# Nanobody variants against the MurR helix-turn-helix domain

The target is the RpiR-type helix-turn-helix domain of MurR, a transcriptional regulator from Escherichia coli. The site is a mostly helical surface that mixes polar, acidic and hydrophobic side chains.

Target sequence: MLYLTKISNAGSEFTENEQKIADFLQANVSELQSVSSRQMAKQLGISQSSIVKFAQKLGAQGFTELRMALIGEYSAS

Starting nanobody (VHH): QLQLVESGGGLVQPGGSLRLSCAASGFPFSYGIMAWVRQPHGKGLEYIATIRLYGGTTWYSDSVKGRFTISRDNAKNTLYLQMNSLKPEDTAMYYCARLLIAYGRWAVGYKGQGTQVTVSS

In silico complex, binder last:
Amino acid sequence: MLYLTKISNAGSEFTENEQKIADFLQANVSELQSVSSRQMAKQLGISQSSIVKFAQKLGAQGFTELRMALIGEYSAS
Amino acid sequence: QLQLVESGGGLVQPGGSLRLSCAASGFPFSYGIMAWVRQPHGKGLEYIATIRLYGGTTWYSDSVKGRFTISRDNAKNTLYLQMNSLKPEDTAMYYCARLLIAYGRWAVGYKGQGTQVTVSS
């Protein structure tokens, strides 16, 4: 299952912080290559561990895997 | 490459209805957090409605809540705005927009060229 589909299917179940992460990823997918988890955490006012836990909830090992998968899905579309 | 093309604007009397459409191409539409924004003549942009694919699916400004409905058809790559009970204050250029987040805030990443809505007797 594509990560975009997983995000879309789970959206109604996200916490406030998870919603911020999901929104950022979906809105900014074309520019994710230049964004670290530290930069994202700072922008969103959340912890880096929250971003890692979000990625793991979706079945990725961490943010790097999630980001690269989303970029790949976007590029293949 | 990325294109957002609005249509459906026109002249309508107060109390009337219009349905705007926005044809999207050049990006995977399902990745888009989409919005309608409007610009009255000589004024700044106003966000009026947004829509997501997942939880927290729509938002409306107080100026249009209850009268306007945003919707999307991802199979057709099309965004819609149903506008009911139109008022002269709704007169503006209406833009379809794809949003992004910059510096922790929602921002217009891309918008189309707009469709004019004029509400006048």

Numbering is sequential along each chain and follows no antibody scheme. All structures are predicted, and every binding outcome is computed from them rather than measured.

In the starting model, binder I33, R52, Y54, I101 and W106 gather around target D23. Binder P28 and Y31 lie against target Y74, while the backbone of binder Y103 and G104 hydrogen-bonds to target Q43. Each trial alters the incumbent, the best binder so far.

## 1. I33Y/I101N

In predicted binding, I33Y/I101N makes the binder far inferior to the starting design. Binder I33 originally rests against target D23 and Q26, while I101 contacts target D23 and F24 and hydrogen-bonds through its backbone to target N28. The variant has no reliable pose. Added bulk at 33 or lost hydrophobic surface at 101 could be responsible, and neither change is kept.

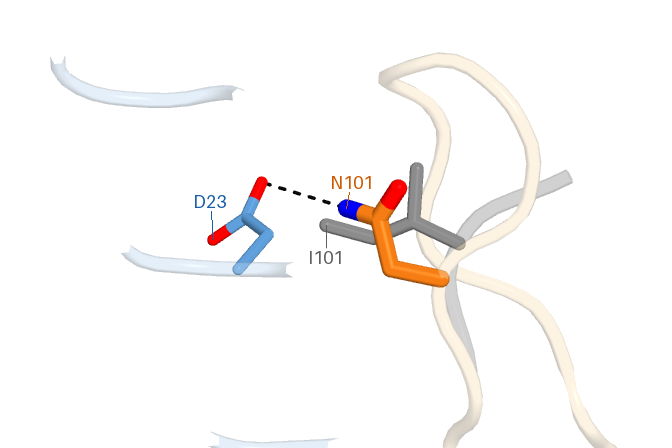
I101N near target D23, with the old binder laid onto the new pose, the old side chain gray, the new one orange and the target blue. Here and below, any dashes link polar atoms that lie close in one sampled model; the text goes by what most predictions agree on, which may be fewer bonds.

## 2. I33N/Y103L

Given I33N/Y103L, binding is expected to be greatly diminished, so the starting design stays. Asparagine puts a polar amide where binder I33 meets target D23 and Q26. Leucine removes the ring of binder Y103, whose backbone bonds to target Q43. The variant cannot be placed with confidence, and the two effects are not separable.

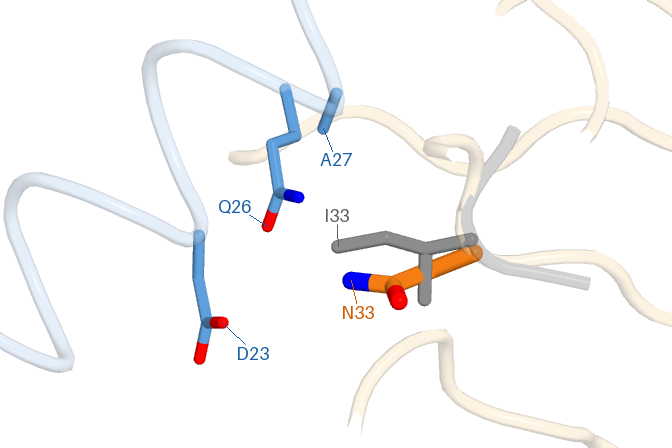
I33N with target D23, Q26 and A27.

## 3. Y31Q/W106N

In the modelled complex, Y31Q/W106N sharply reduces affinity and is discarded. Binder Y31 lies against target L4, V29 and Y74 and hydrogen-bonds to E73, while binder W106 covers target D23. Two aromatic side chains become smaller amides, which plausibly removes useful packing, although the new pose is too uncertain to show this.

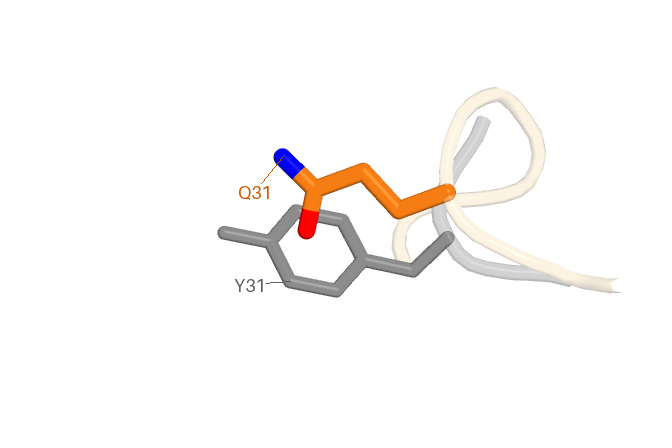
Y31Q with the old binder laid onto the new pose and no target residue close enough to draw.

## 4. R52Y/T57R

The R52Y/T57R variant is predicted to engage the target more strongly than the incumbent. Binder R52 forms a salt bridge with target D23; its replacement, Y52, stays against that aspartate and hydrogen-bonds to it. Binder T57 has no consistent contact, whereas R57 leans on target Q19 and takes over the salt bridge.

The carboxylate thus gains a hydroxyl donor while keeping a positive partner, a likely reason for the gain. Both changes carry forward, and neither can be credited alone.

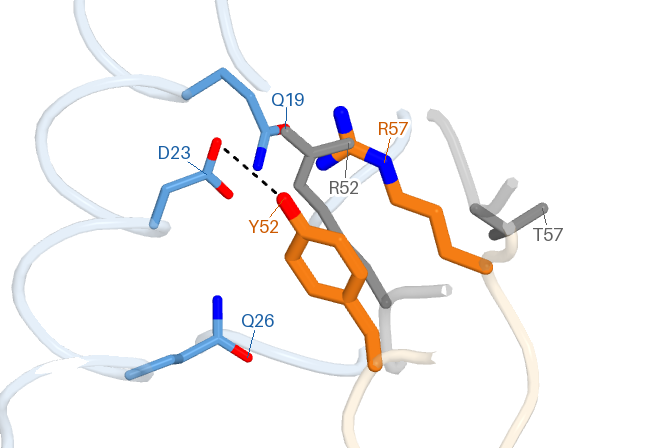
R52Y/T57R with target Q19, D23 and Q26.

## 5. Y31M/Y103F

Introduced into this binder, Y31M/Y103F is a predicted improvement, and both changes are kept. Binder M31 touches target L4, E73, Y74 and S77, just as Y31 does in the incumbent. Binder F103 retains the backbone hydrogen bond to target Q43. These unchanged contacts do not explain the gain, though flexible methionine may fit its patch more closely.

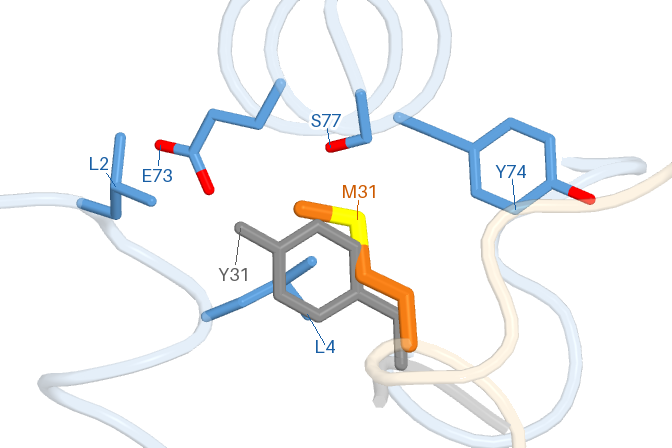
Y31M with target L2, L4, E73, Y74 and S77.

## 6. M31G

By the computation, M31G appears to compromise binding severely. Glycine removes the side chain that reaches target L4, E73, Y74 and S77, and no dependable pose remains. This single change shows that position 31 matters in the model, probably through packing, although glycine may also loosen the loop. The incumbent keeps M31.

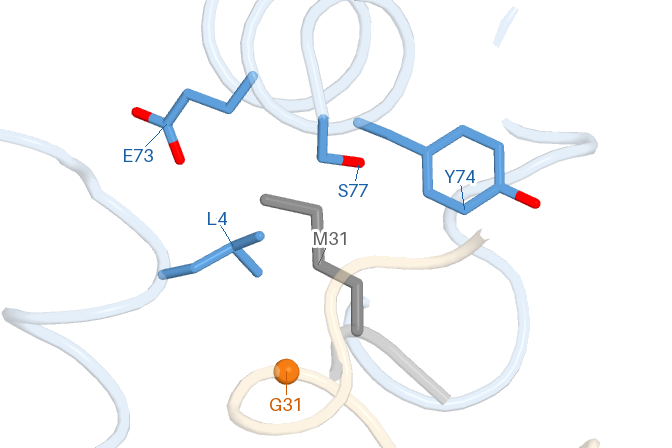
M31G with target L4, E73, Y74 and S77.

## 7. P28K/L99I

P28K/L99I is predicted to leave the binder far inferior to the incumbent, and both changes are dropped. Binder P28 sits against target Y74 and S77, while binder L99 only grazes target A27. The variant's placement is uncertain. Losing the rigid proline or adding a branch next to the backbone at 99 could alter the shape of a binding loop.

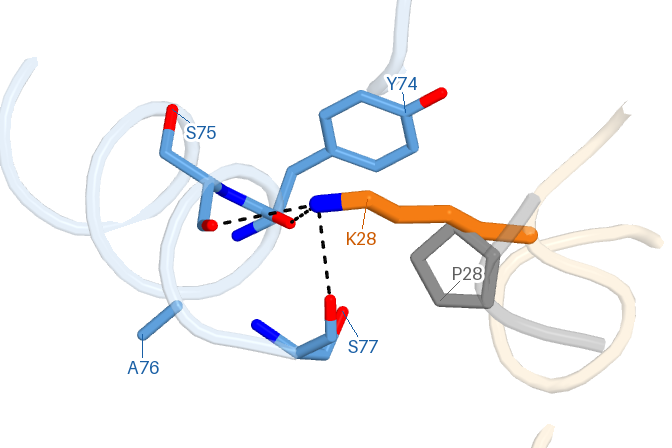
P28K with target Y74, S75, A76 and S77.

## 8. I101V/F103I

With I101V/F103I, the model expects much weaker binding, and the incumbent stands. Binder I101 fits against target D23, F24 and A27, and the backbones at 101 and 103 bond to target N28 and Q43, respectively. The variant yields no trustworthy pose. Both new side chains are smaller, so they may pack less well or fail to hold the loop in position.

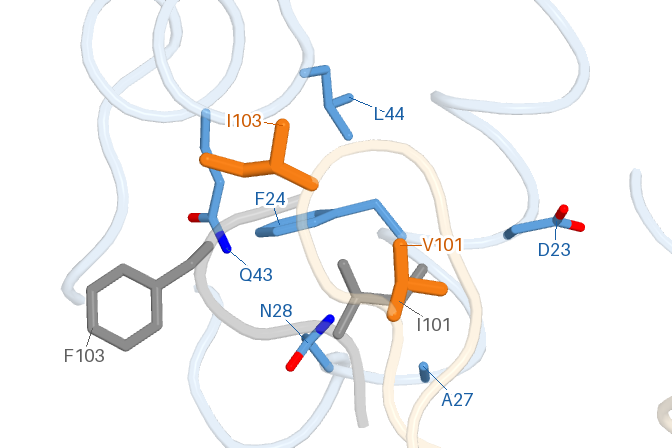
I101V/F103I with target D23, F24, A27, N28, Q43 and L44.

## 9. P28K/A102I

P28K/A102I enhances computed affinity and gives a new incumbent. Binder K28 keeps proline's contacts with target Y74 and S77 and adds hydrogen bonds to the target backbone at Y74, S75 and S77. Binder I102, like the alanine before it, only brushes target Q43.

Elsewhere, binder M31 loses contact with target E73, and binder R98 loses a hydrogen bond to target Y74. Lysine suits exposed backbone carbonyls, but this pair alone does not reveal which change helps.

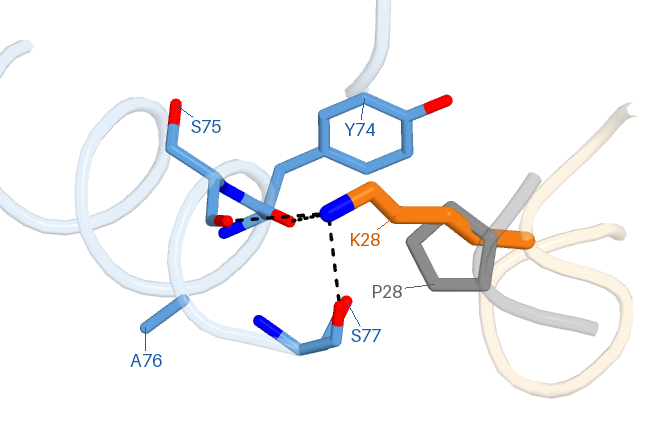
P28K beside target Y74, S75, A76 and S77.

## 10. G104A/W106R

The G104A/W106R variant is modelled as engaging the target far less strongly than the incumbent and is set aside. Binder G104 makes a backbone hydrogen bond to target Q43, and binder W106 lies over target D23 and A27. No convincing pose emerges afterward. Alanine may restrict a turn that needs glycine, or arginine may be a poor substitute for the broad indole ring despite the nearby negative charge.

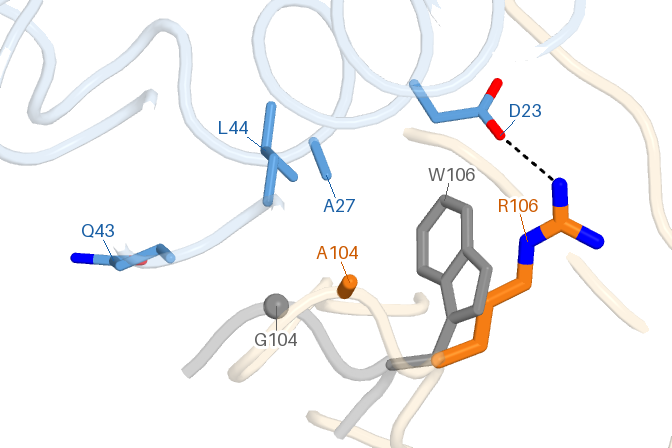
G104A/W106R with target D23, A27, Q43 and L44.

## 11. Y54N/R98G

In this binder, Y54N/R98G is a large setback for predicted binding and is not retained. In the incumbent, Y54 touches target S8 and R98 hydrogen-bonds to target S30. The changes remove an aromatic ring and a long hydrogen-bond donor. Either loss could matter, and the variant's pose is too doubtful to tell them apart.

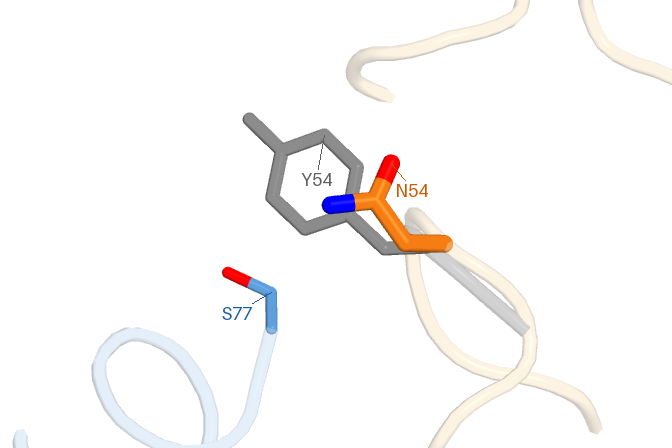
Y54N with target S77, the old binder laid onto the new pose.

## 12. M31Y/I33V

According to the prediction, M31Y/I33V appears to weaken binding, so the incumbent is unchanged. Binder Y31 keeps methionine's contacts with target L4, Y74 and S77, adds target V29 and E73, and hydrogen-bonds to the E73 backbone. Binder V33 meets target Q26 and A27, as I33 does.

However, binder Y52 no longer packs against target D23, and binder Y54 shifts from target S8 to L4. The extra contacts at 31 may therefore come with a poorer fit elsewhere.

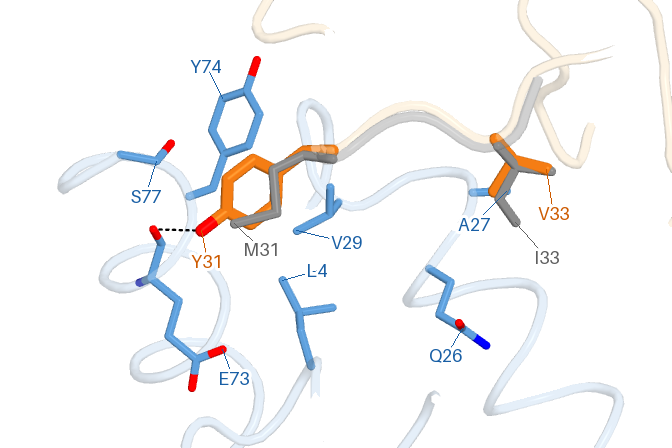
M31Y/I33V with target L4, Q26, A27, V29, E73, Y74 and S77.

## 13. K28P/I101V

In expected binding, K28P/I101V makes the binder far inferior to the incumbent, and the pair is rejected. Proline cannot supply lysine's hydrogen bonds to the target backbone at Y74, S75 and S77. Valine shortens the side chain that meets target D23, F24 and A27. The variant has no credible placement, as in trial 8, and the shared I101V is a reasonable suspect.

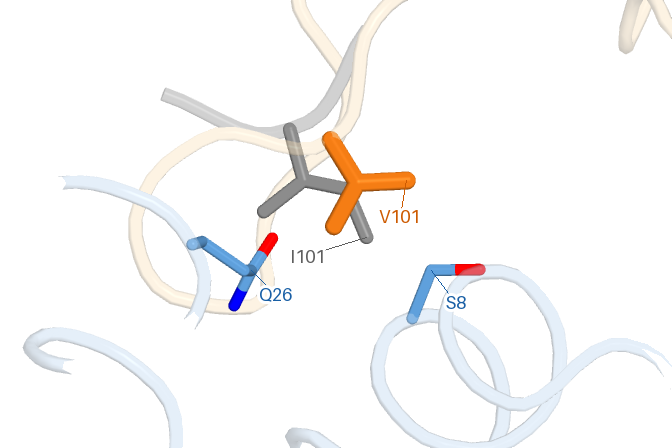
I101V with target S8 and Q26, the old binder laid onto the new pose.

## 14. K28P

Given K28P alone, the model expects slightly improved binding, and the change is kept. Binder P28 rests against target Y74 and S77 without lysine's hydrogen bonds. Binder M31 regains target E73 and binder R98 again bonds to target Y74, which may offset that loss.

This variant differs from the trial 5 design only by A102I, so the gain in trial 9 traces to I102, although its marginal contact does not explain why. It also isolates I101V as the damaging change in trial 13. The small cost of lysine here suggests, without proving it, that L99I is the larger problem in trial 7.

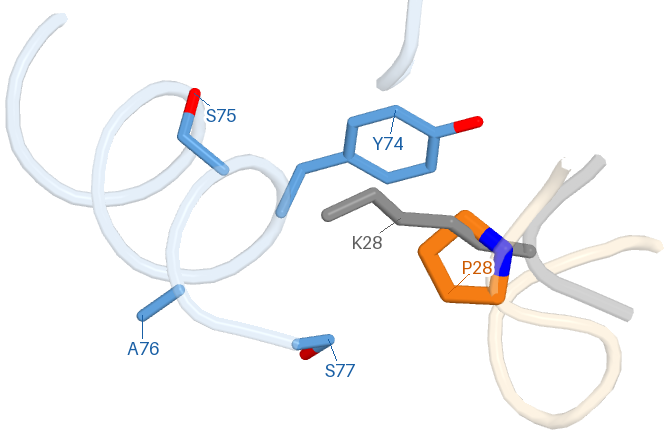
K28P with target Y74, S75, A76 and S77.

## 15. I33V/I101V

For the modelled complex, I33V/I101V greatly reduces affinity and is not adopted. Binder V33 still meets target Q26 and A27. Binder V101 keeps target D23 and F24 and the backbone bond to target N28, but no longer reaches A27.

Binder M31 loses target E73, and binder R98 loses its bond to target Y74. New contacts from binder Y52, L53 and F103 to target Q26, S8 and Q43, respectively, do not compensate. The result fits a need for isoleucine's extra carbon at 101, though I33V may contribute.

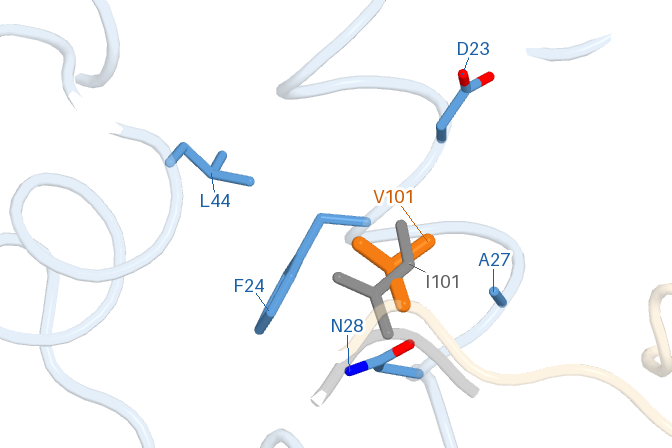
I101V with target D23, F24, A27, N28 and L44.

## Final design and target preferences

The best design is that of trial 14, which differs from the start by Y31M/R52Y/T57R/A102I/Y103F. Its predicted binding is far better than the start's, and its interface is modelled with moderate confidence.

Final sequence: QLQLVESGGGLVQPGGSLRLSCAASGFPFSMGIMAWVRQPHGKGLEYIATIYLYGGRTWYSDSVKGRFTISRDNAKNTLYLQMNSLKPEDTAMYYCARLLIIFGRWAVGYKGQGTQVTVSS

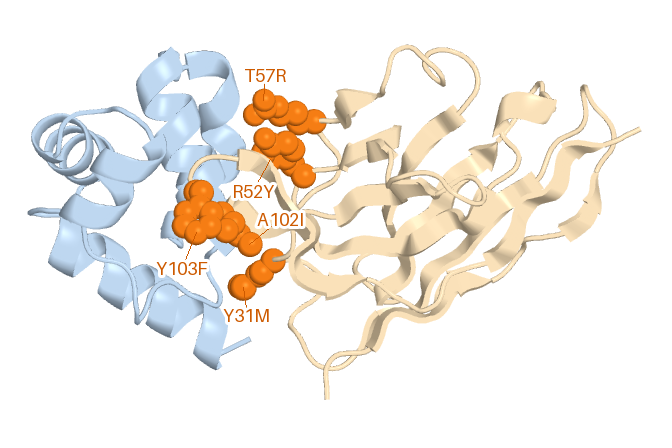
The whole final complex, with the target pale blue, the binder pale orange and side chains that differ from the start as orange spheres.

The predictions favor a binder that gives target D23 both a hydrogen-bond donor and a positive charge, here Y52 and R57. They also favor hydrophobic packing along the same helix, with binder I33 on target Q26 and A27, I101 on target D23, F24 and A27, and W106 on target D23 and A27. At the patch around target Y74, the preferred binder has methionine at 31, proline narrowly ahead of lysine at 28, and R98 donating hydrogen bonds to target S30 and Y74. Isoleucine is favored over alanine at binder position 102, next to F103 and G104, whose backbones bond to target Q43.

The clearest changes to avoid are glycine at 31 and valine at 101. Polar replacements for binder I33, I101 or W106 and smaller residues at 54 and 98 also fare poorly, though only in paired changes. Added hydrogen bonds do not by themselves improve predicted binding, as binder K28 illustrates, so each needs weighing against contacts lost elsewhere.